The starting design is a 117-residue nanobody that sits against the helices of its target, a DUF4404 family protein from Lysobacter.

Target sequence: MPLSRERLEAELTALEAQLPQIEDGSDRHDVLAAFARVANPVLDQAAPEDYAYAVDRVQAMLAARGLVLEDDGVG

Starting binder: QLQLVESGGGLVQAGGSLRLSCTASGSVRYNGWFRQGPGKEREFVASIYLNDGSIYYVDSVKGRFTISRDNAKNTLYLQMNSLKSEDTAVYYCAAVNLAGGLNSLHWGKGTRVTVSS

Co-folded model of the target and the binder:
């Protein structure tokens, strides 16, 4: 059963709070892979109408910390 | 950079139909339509998840709009029937691919739909 918008917001806030710890606890080259392991399950629980929003929020968290995704075009 | 190109917008009378198209430059895992009406925030319209083919609509368009994909052409469609003035908006194609193992969201530039009474 997908998360309500309210619960999704709480999970996204929790992800944002985890990101500095993941940065500190990971080799610089592995931060994105480590974050994906905790972020992707949250995104998988988003309701269909919220999925794009949730992805955008996660991208914004990374951008705010200078973690830039290189688009490789893989689907 | 994944690119999305929408087409098919225009002026149509209430009760009429339009078909929107969106072609992606590469593979995607999610494809959908959003719209932004005058003075409103962008809202979800419809989506397809490519992993299982699941399709979702916002309640206000159910029974009137049909989302579909031609996977060989990497093209998303929105068939809009029984159009109402409240459907007037810029319609945006949205897609998600992977970058570094993370979901990455992309938007088209939008195509305008105007429904006149």
């Amino acid at each position: 059963m997908p998360l309500s918008r309210e619960r999704l917001e709480a999970e996204l806030t929790a992800l944002e709070a985890q990101l500095p710890q993941i940065e500190d606890g990971s080799d610089r080259h592995d931060v994105l892979a480590a974050f994906a392991r905790v972020a992707n399950p949250v995104l998988d629980q988003a309701a269909p109408e919220d999925y794009a929003y949730a992805v955008d929020r996660v991208q914004a968290m990374l951008a705010a910390r200078g973690l830039v995704l290189e688009d490789d075009g893989v689907g | 950079q994944l690119q999305l190109v929408e087409s098919g917008g225009g002026l149509v009378q209430a009760g009429g139909s339009l078909r929107l198209s969106c072609t992606a430059s590469g593979s995607v895992r999610y494809n959908g339509w959003f719209r932004q009406g005058p003075g409103k925030e962008r809202e979800f319209v419809a989506s397809i998840y490519l992993n299982d083919g699941s399709i979702y609509y916002v309640d206000s368009v159910k029974g009137r709009f049909t989302i579909s994909r031609d996977n060989a052409k990497n093209t998303l469609y929105l068939q809009m029937n029984s159009l109402k003035s409240e459907d007037t908006a810029v319609y945006y194609c949205a897609a998600v691919n992977l970058a570094g193992g993370l979901n990455s969201l992309h938007w088209g530039k939008g195509t305008r739909v105007t429904v006149s009474s």

Residues are numbered sequentially along each chain, not by an antibody scheme. The binder's Tyr30, Phe34, Phe44, Tyr49, Tyr56 and Val96 gather around the target's Pro48, Glu49, Tyr51 and Ala52. Binder residues 97 to 105 reach across the helices and out to the target's tail. All structures and binding outcomes here come from computed predictions, not measurements.

## Round 1: Asn97 and Leu98

Could proline in place of the binder's Asn97, with tyrosine in place of Leu98, weaken the interaction? Yes, the pair is predicted to weaken it. Asn97 hydrogen-bonds to the target's Asp71, and Leu98 pairs its backbone with that of target Val74. The variant has no reliable pose. Proline may distort this stretch, but neither edit can be singled out.

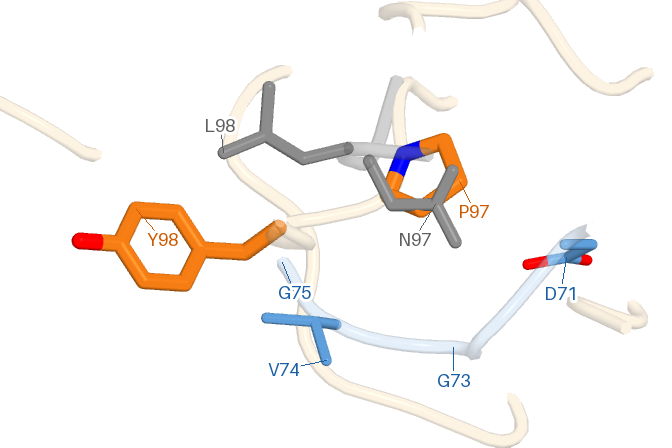
Proline 97 and tyrosine 98 (orange) are laid over the old side chains (gray) in the earlier pose, near target Asp71 and Val74 (blue). The close-ups each come from a single predicted structure, whose polar contacts are dashed; the discussion ignores those that don't recur across predictions.

## Round 2: Asn103

What is the predicted effect of isoleucine in place of Asn103? Decline. Isoleucine keeps the packing against the target's Leu43 and Val55 and adds packing and a backbone hydrogen bond with Asn40. However, the bond to target Tyr51 goes, and binder Ala99 leaves target Leu69. This site may prefer a side chain with a polar tip.

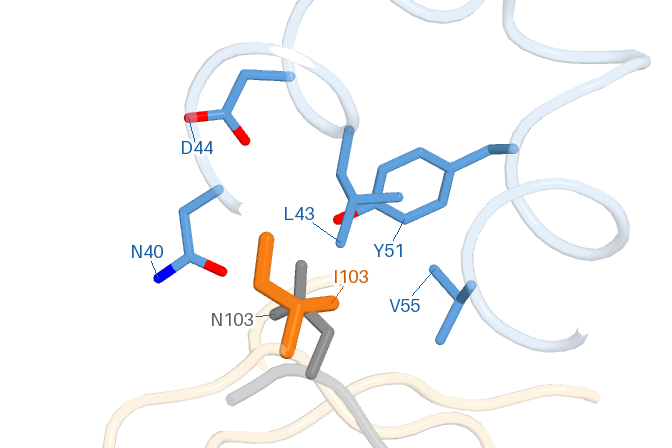
Isoleucine in place of Asn103, with target Asn40, Leu43, Tyr51 and Val55.

## Round 3: Tyr49

What happens with isoleucine in place of Tyr49? Predicted binding decreases. Tyrosine rests on the target's Pro48 and Tyr51, whereas isoleucine makes no lasting contact, and binder Leu102 also loses target Leu69. Isoleucine's short, branched shape may fit poorly here.

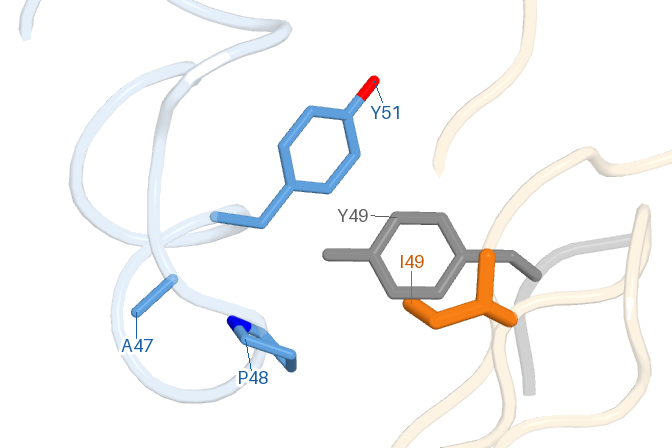
Isoleucine in place of Tyr49, with target Pro48 and Tyr51.

## Round 4: Leu105

Does phenylalanine in place of Leu105 give tighter binding than the current lead? No, the modelled hold is looser. Leucine lies against the target's Ala52, Val55 and Asp56, with its backbone hydrogen-bonded to Gln59. The variant cannot be placed with confidence, perhaps because a rigid ring is too bulky for this helix surface.

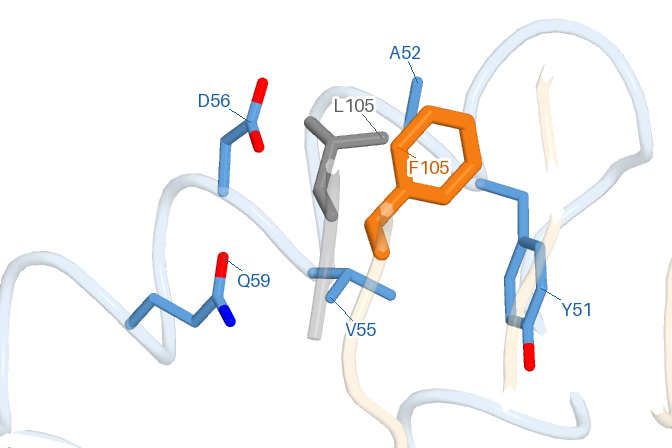
Phenylalanine in place of Leu105, with target Ala52, Val55, Asp56 and Gln59.

## Round 5: Tyr30 and Leu102

Would serine in place of Tyr30, with isoleucine in place of Leu102, help or hurt? Hurt, by prediction. Tyr30 meets the target's Tyr51, and Leu102 covers the target's Leu32, Ala36 and Leu69. No dependable pose emerges afterward. Losing the aromatic ring is a plausible cost, though this round cannot separate the edits.

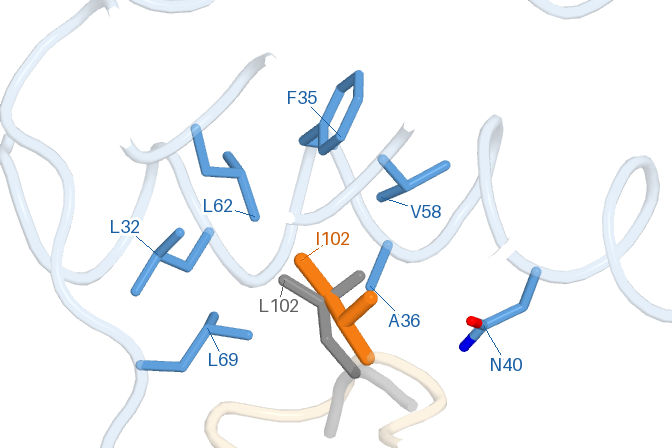
Isoleucine in place of Leu102, with target Leu32, Ala36 and Leu69.

## Round 6: Leu102

With asparagine in place of Leu102, does the binder attach better? No, it is expected to attach far less well, and its placement is uncertain. Leucine's partners on the target, Leu32, Ala36 and Leu69, are all nonpolar. An amide probably gives up water there without gaining hydrogen bonds in return.

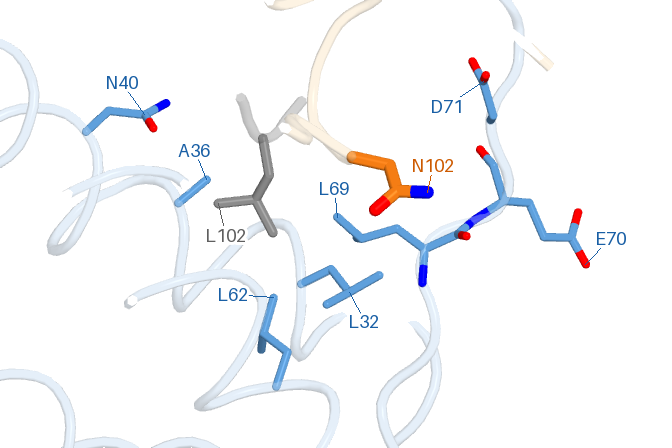
Asparagine in place of Leu102, overlaid on the earlier pose with target Leu32, Ala36 and Leu69.

## Round 7: Tyr56 and Ser104

Could methionine in place of Tyr56, with glycine in place of Ser104, weaken the interaction? Yes, the predicted weakening is large. Tyr56 leans on the target's Pro48, while Ser104 only grazes the target's Val55 and Gln59. The variant has no clear pose; a lost ring, a floppier loop or both could be responsible.

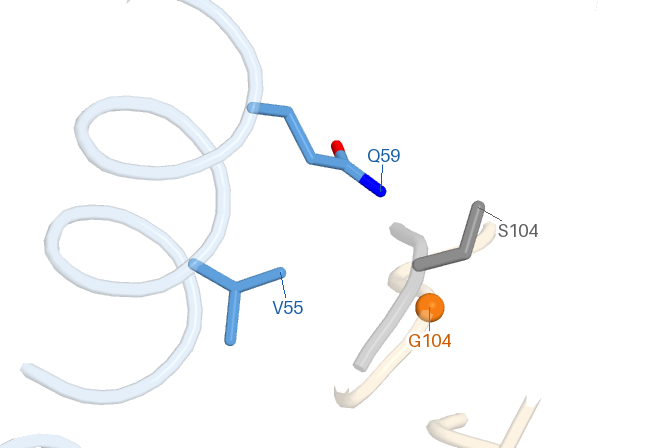
Glycine in place of Ser104, with target Val55 and Gln59.

## Round 8: Leu105

Which word describes the expected effect of lysine in place of Leu105? Decline. Leucine's packing on the target's Ala52, Val55 and Asp56 gives way to an unresolved pose. Lysine could in principle pair with that aspartate, but compact nonpolar packing seems to matter more.

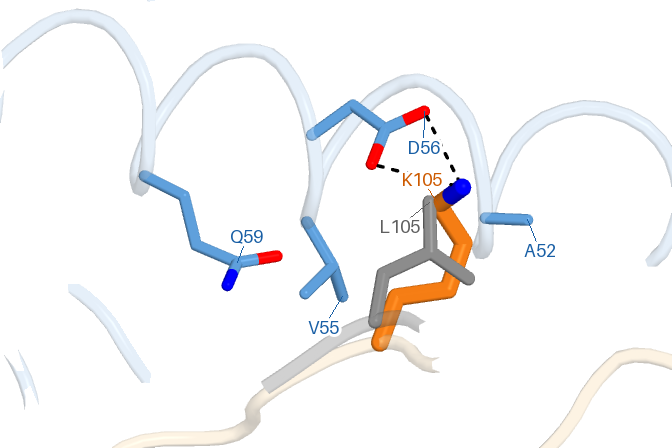
Lysine in place of Leu105, with target Ala52, Val55 and Asp56.

## Round 9: Tyr30 and Leu105

What happens with tryptophan in place of both Tyr30 and Leu105? Computed binding falls sharply. The original residues meet the target helix that carries Tyr51, Ala52 and Val55, and the variant finds no convincing seat. Crowding at binder position 105 would agree with round 4, but neither edit is tested alone.

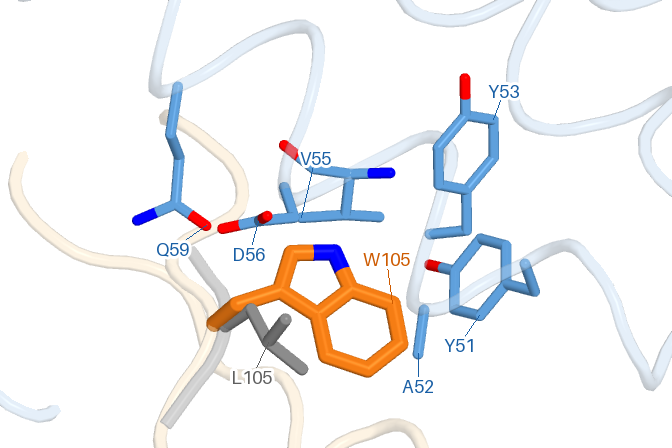
Tryptophan in place of Leu105, overlaid on the earlier pose with target Ala52, Val55 and Asp56.

## Round 10: Ala99

Does arginine in place of Ala99 make binding tighter? No, it is predicted to be about as tight. Alanine touches the target's Leu69, while arginine lies against Asp71 and forms a salt bridge with it. That gain may be offset as binder Tyr49 loses target Tyr51 and binder Leu98 loses its backbone bond to target Val74. The edit is not kept.

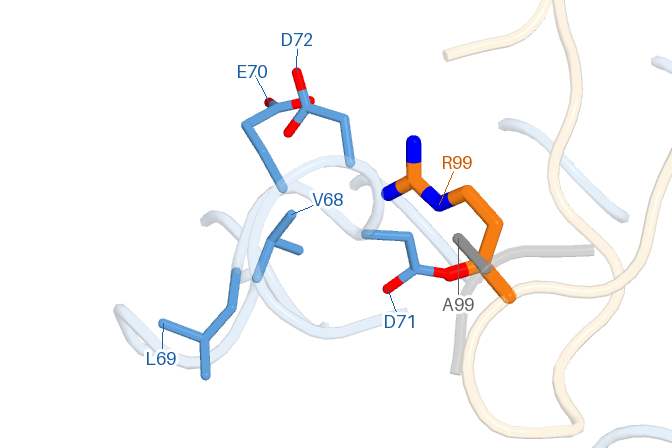
Arginine in place of Ala99, with target Leu69 and Asp71.

## Round 11: Asn97

Would glycine in place of Asn97 help or hurt? It is expected to hurt. Glycine lacks the amide side chain of Asn97, which hydrogen-bonds to the target's Asp71, and no trustworthy pose remains. Either the missing bond or added flexibility could explain this.

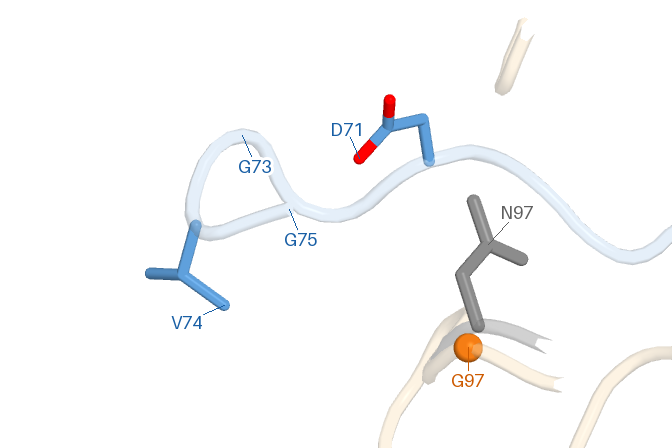
Glycine in place of Asn97, with target Asp71 and Val74.

## Round 12: Tyr56 and Val96

Does the binder attach better with valine in place of Tyr56 and lysine in place of Val96? No, modelled attachment is much poorer. The original residues press on the target's Pro48 and Tyr51, respectively, and the variant's pose is uncertain. Removing a ring and burying a charge are both possible costs.

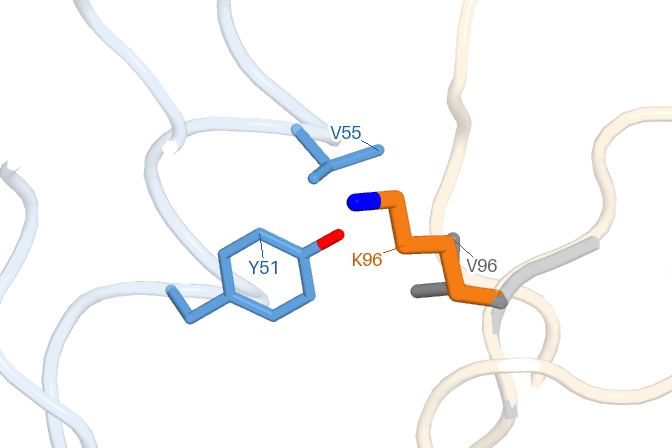
Lysine in place of Val96, overlaid on the earlier pose with target Tyr51 and Val55.

## Round 13: Ser27

Could leucine in place of Ser27 weaken the interaction? Unlikely; predicted binding stays similar. Both residues merely brush the target's Gly73, Val74 and Gly75, so the larger side chain seems to have little to grip. The edit is not kept.

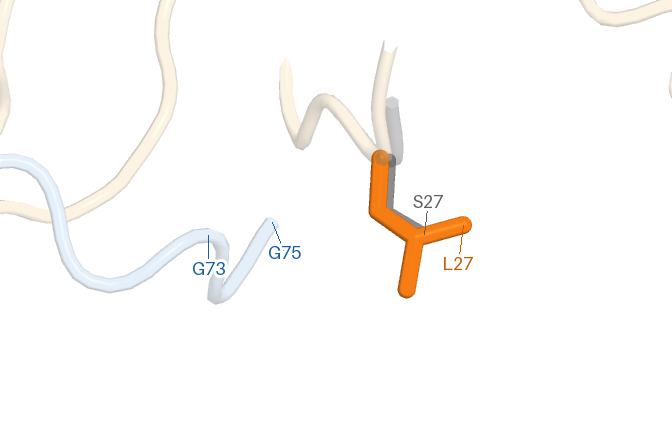
Leucine in place of Ser27, with target Gly73 and Gly75.

## Round 14: Tyr49

What binding change is predicted for methionine in place of Tyr49? Negligible. Tyrosine's contacts with the target's Pro48 and Tyr51 disappear. Binder Asn103 gains a hydrogen bond to target Asn40, while binder Leu98 loses its bond to target Val74. Isoleucine gives up the same ring contacts and fares worse, so their loss alone does not explain the outcomes. The starting design remains the current lead.

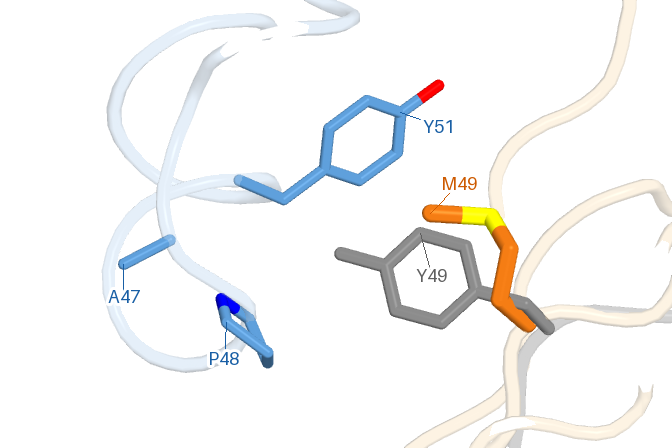
Methionine in place of Tyr49, with target Pro48 and Tyr51.

## Round 15: Tyr30 and Ser104

What happens with tryptophan in place of Tyr30 and threonine in place of Ser104? Predicted binding increases, and both edits enter the current lead. The broader ring covers the target's Ala52 as well as Tyr51, while threonine, like serine, only skims target Val55 and Gln59.

The pose also shifts. Binder Leu102 reaches target Leu62, and binder Asn103 hydrogen-bonds to target Asn40. The binder's Tyr49, Leu98 and Ala99 lose their contacts with the target's Pro48, Val74 and Leu69, respectively. A better fit on the helices may outweigh those losses, but the credit belongs to the pair.

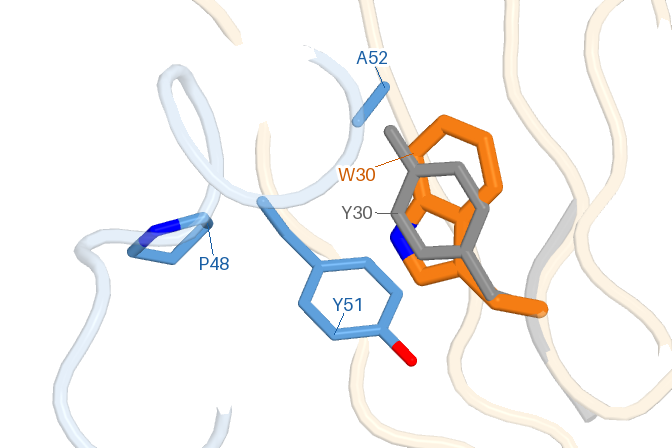
Tryptophan in place of Tyr30, with target Pro48, Tyr51 and Ala52.

## Round 16: Leu102

Does isoleucine in place of Leu102 give tighter binding than the current lead? Yes, it is predicted to, and the edit is carried forward. Isoleucine keeps the target's Leu32 and Leu62 but drops Ala36. Binder Thr104 settles against target Gln59, while binder Asn103 loses its bond to target Tyr51. These trades do not clearly explain the gain. Round 5's decline may therefore reflect its serine or the earlier pose.

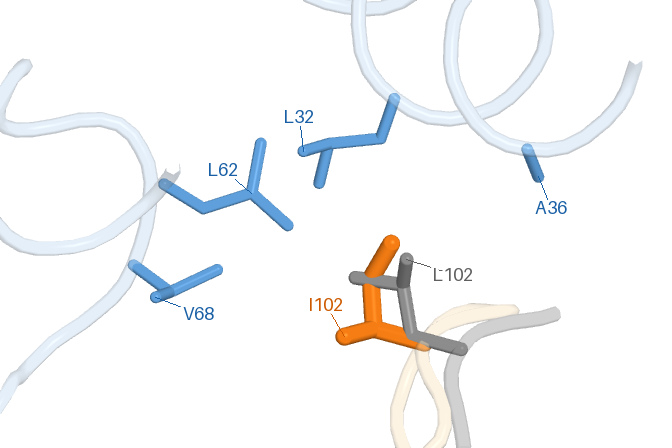
Isoleucine in place of Leu102, with target Leu32, Ala36 and Leu62.

## Round 17: Leu105

Would lysine in place of Leu105 help or hurt in this new setting? Hurt, and badly, according to the prediction. Leucine now rests on the target's Ala52 and Asp56, and lysine again leaves no reliable pose. A nearby acid is apparently not enough to make this packing site welcome a charge.

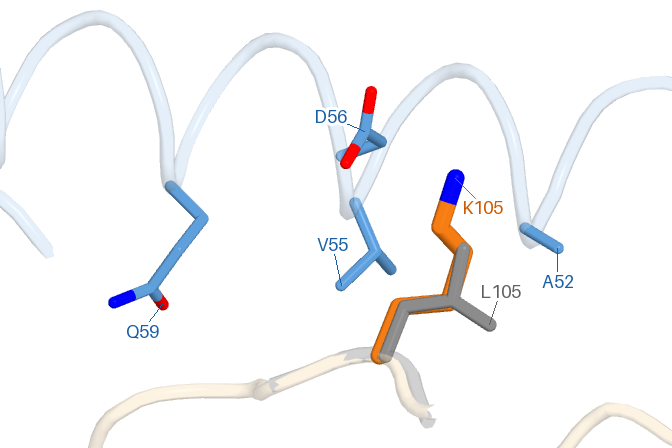
Lysine in place of Leu105, with target Ala52, Val55 and Asp56.

## Round 18: Tyr49 and Ile102

With alanine in place of Tyr49 and proline in place of Ile102, does the binder attach better? No, it is expected to attach far less well. Tyr49 touches the target's Tyr51, and Ile102 the target's Leu32 and Leu62, but the variant cannot be confidently positioned. Both side chains shrink and proline may bend the loop, though the effects cannot be separated.

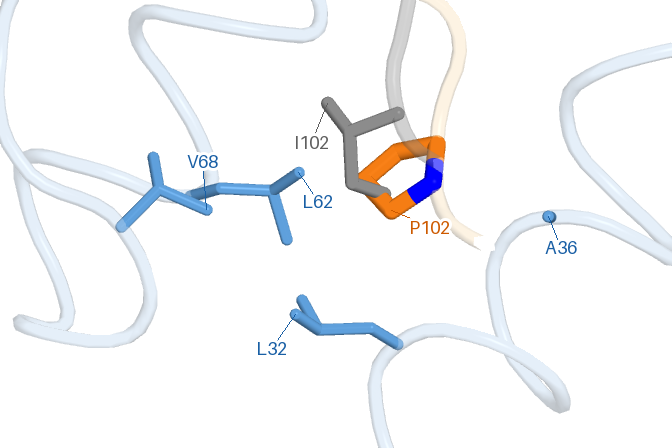
Proline in place of Ile102, with target Leu32 and Leu62.

## Round 19: Asn103

Could arginine in place of Asn103 weaken the interaction? Unlikely; it is predicted to strengthen it greatly, and the edit is kept. Arginine retains asparagine's packing on the target's Leu43 and Val55. It also lies along target Asn40, hydrogen-bonds to that residue and Tyr51, and forms a salt bridge with Asp44. Its long hydrocarbon stem and charged tip seem to satisfy both the nonpolar and polar parts of this site, as isoleucine cannot.

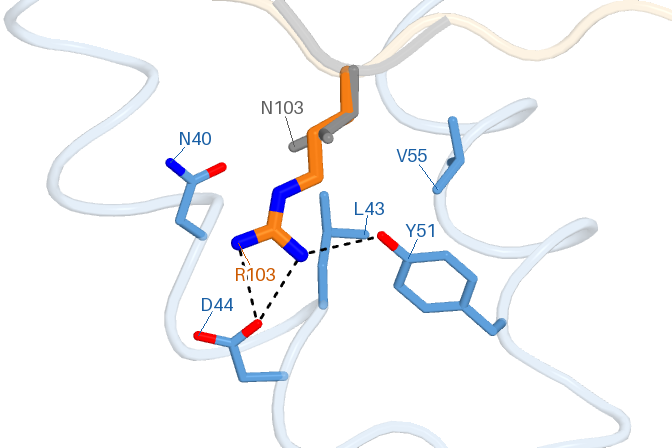
Arginine in place of Asn103, with target Asn40, Leu43, Asp44, Tyr51 and Val55.

## What does this target want from a binder?

The best design overall comes from round 19 and carries Trp30, Ile102, Arg103 and Thr104. It is predicted to bind far better than the starting design, with a confidently modelled interface.

Final binder: QLQLVESGGGLVQAGGSLRLSCTASGSVRWNGWFRQGPGKEREFVASIYLNDGSIYYVDSVKGRFTISRDNAKNTLYLQMNSLKSEDTAVYYCAAVNLAGGIRTLHWGKGTRVTVSS

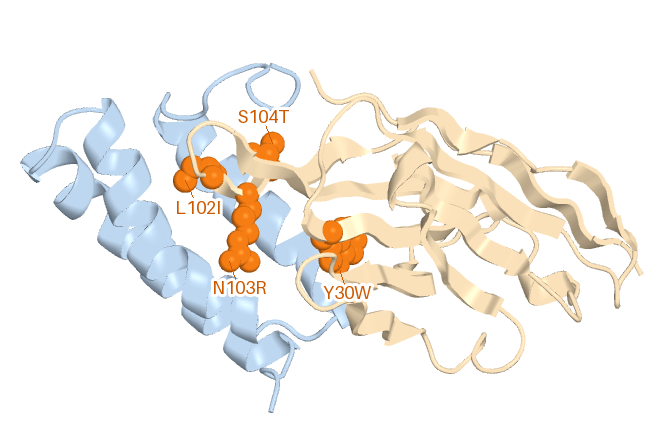
The final complex, with the target in pale blue, the binder in pale orange and the side chains that differ from the start as orange spheres.

The predictions favor a binder that covers the target's helices with nonpolar side chains. Binder Trp30, Phe34, Phe44, Tyr49, Tyr56 and Val96 form a largely aromatic surface around the target's Pro48, Tyr51 and Ala52. Trp30 is supported only together with Thr104, which ends up against target Gln59, and binder position 49 tolerates methionine in the starting design.

In the binder's long loop, the predictions favor a branched hydrophobic residue at 102, preferably isoleucine, facing target Leu32 and Leu62. At 103 they favor arginine, which crosses target Leu43 and Val55 and reaches Asp44. At 105 they favor leucine, against target Ala52 and Asp56.

They argue against asparagine at binder position 102, isoleucine at 49 or 103, glycine at 97, and lysine or an aromatic ring at 105. Loop prolines and replacements of Tyr56 also fare poorly, though only tested alongside other edits. Edits facing the target's tail bring no predicted gain, even with a new salt bridge, so added charge appears most useful where it also preserves packing on the helices.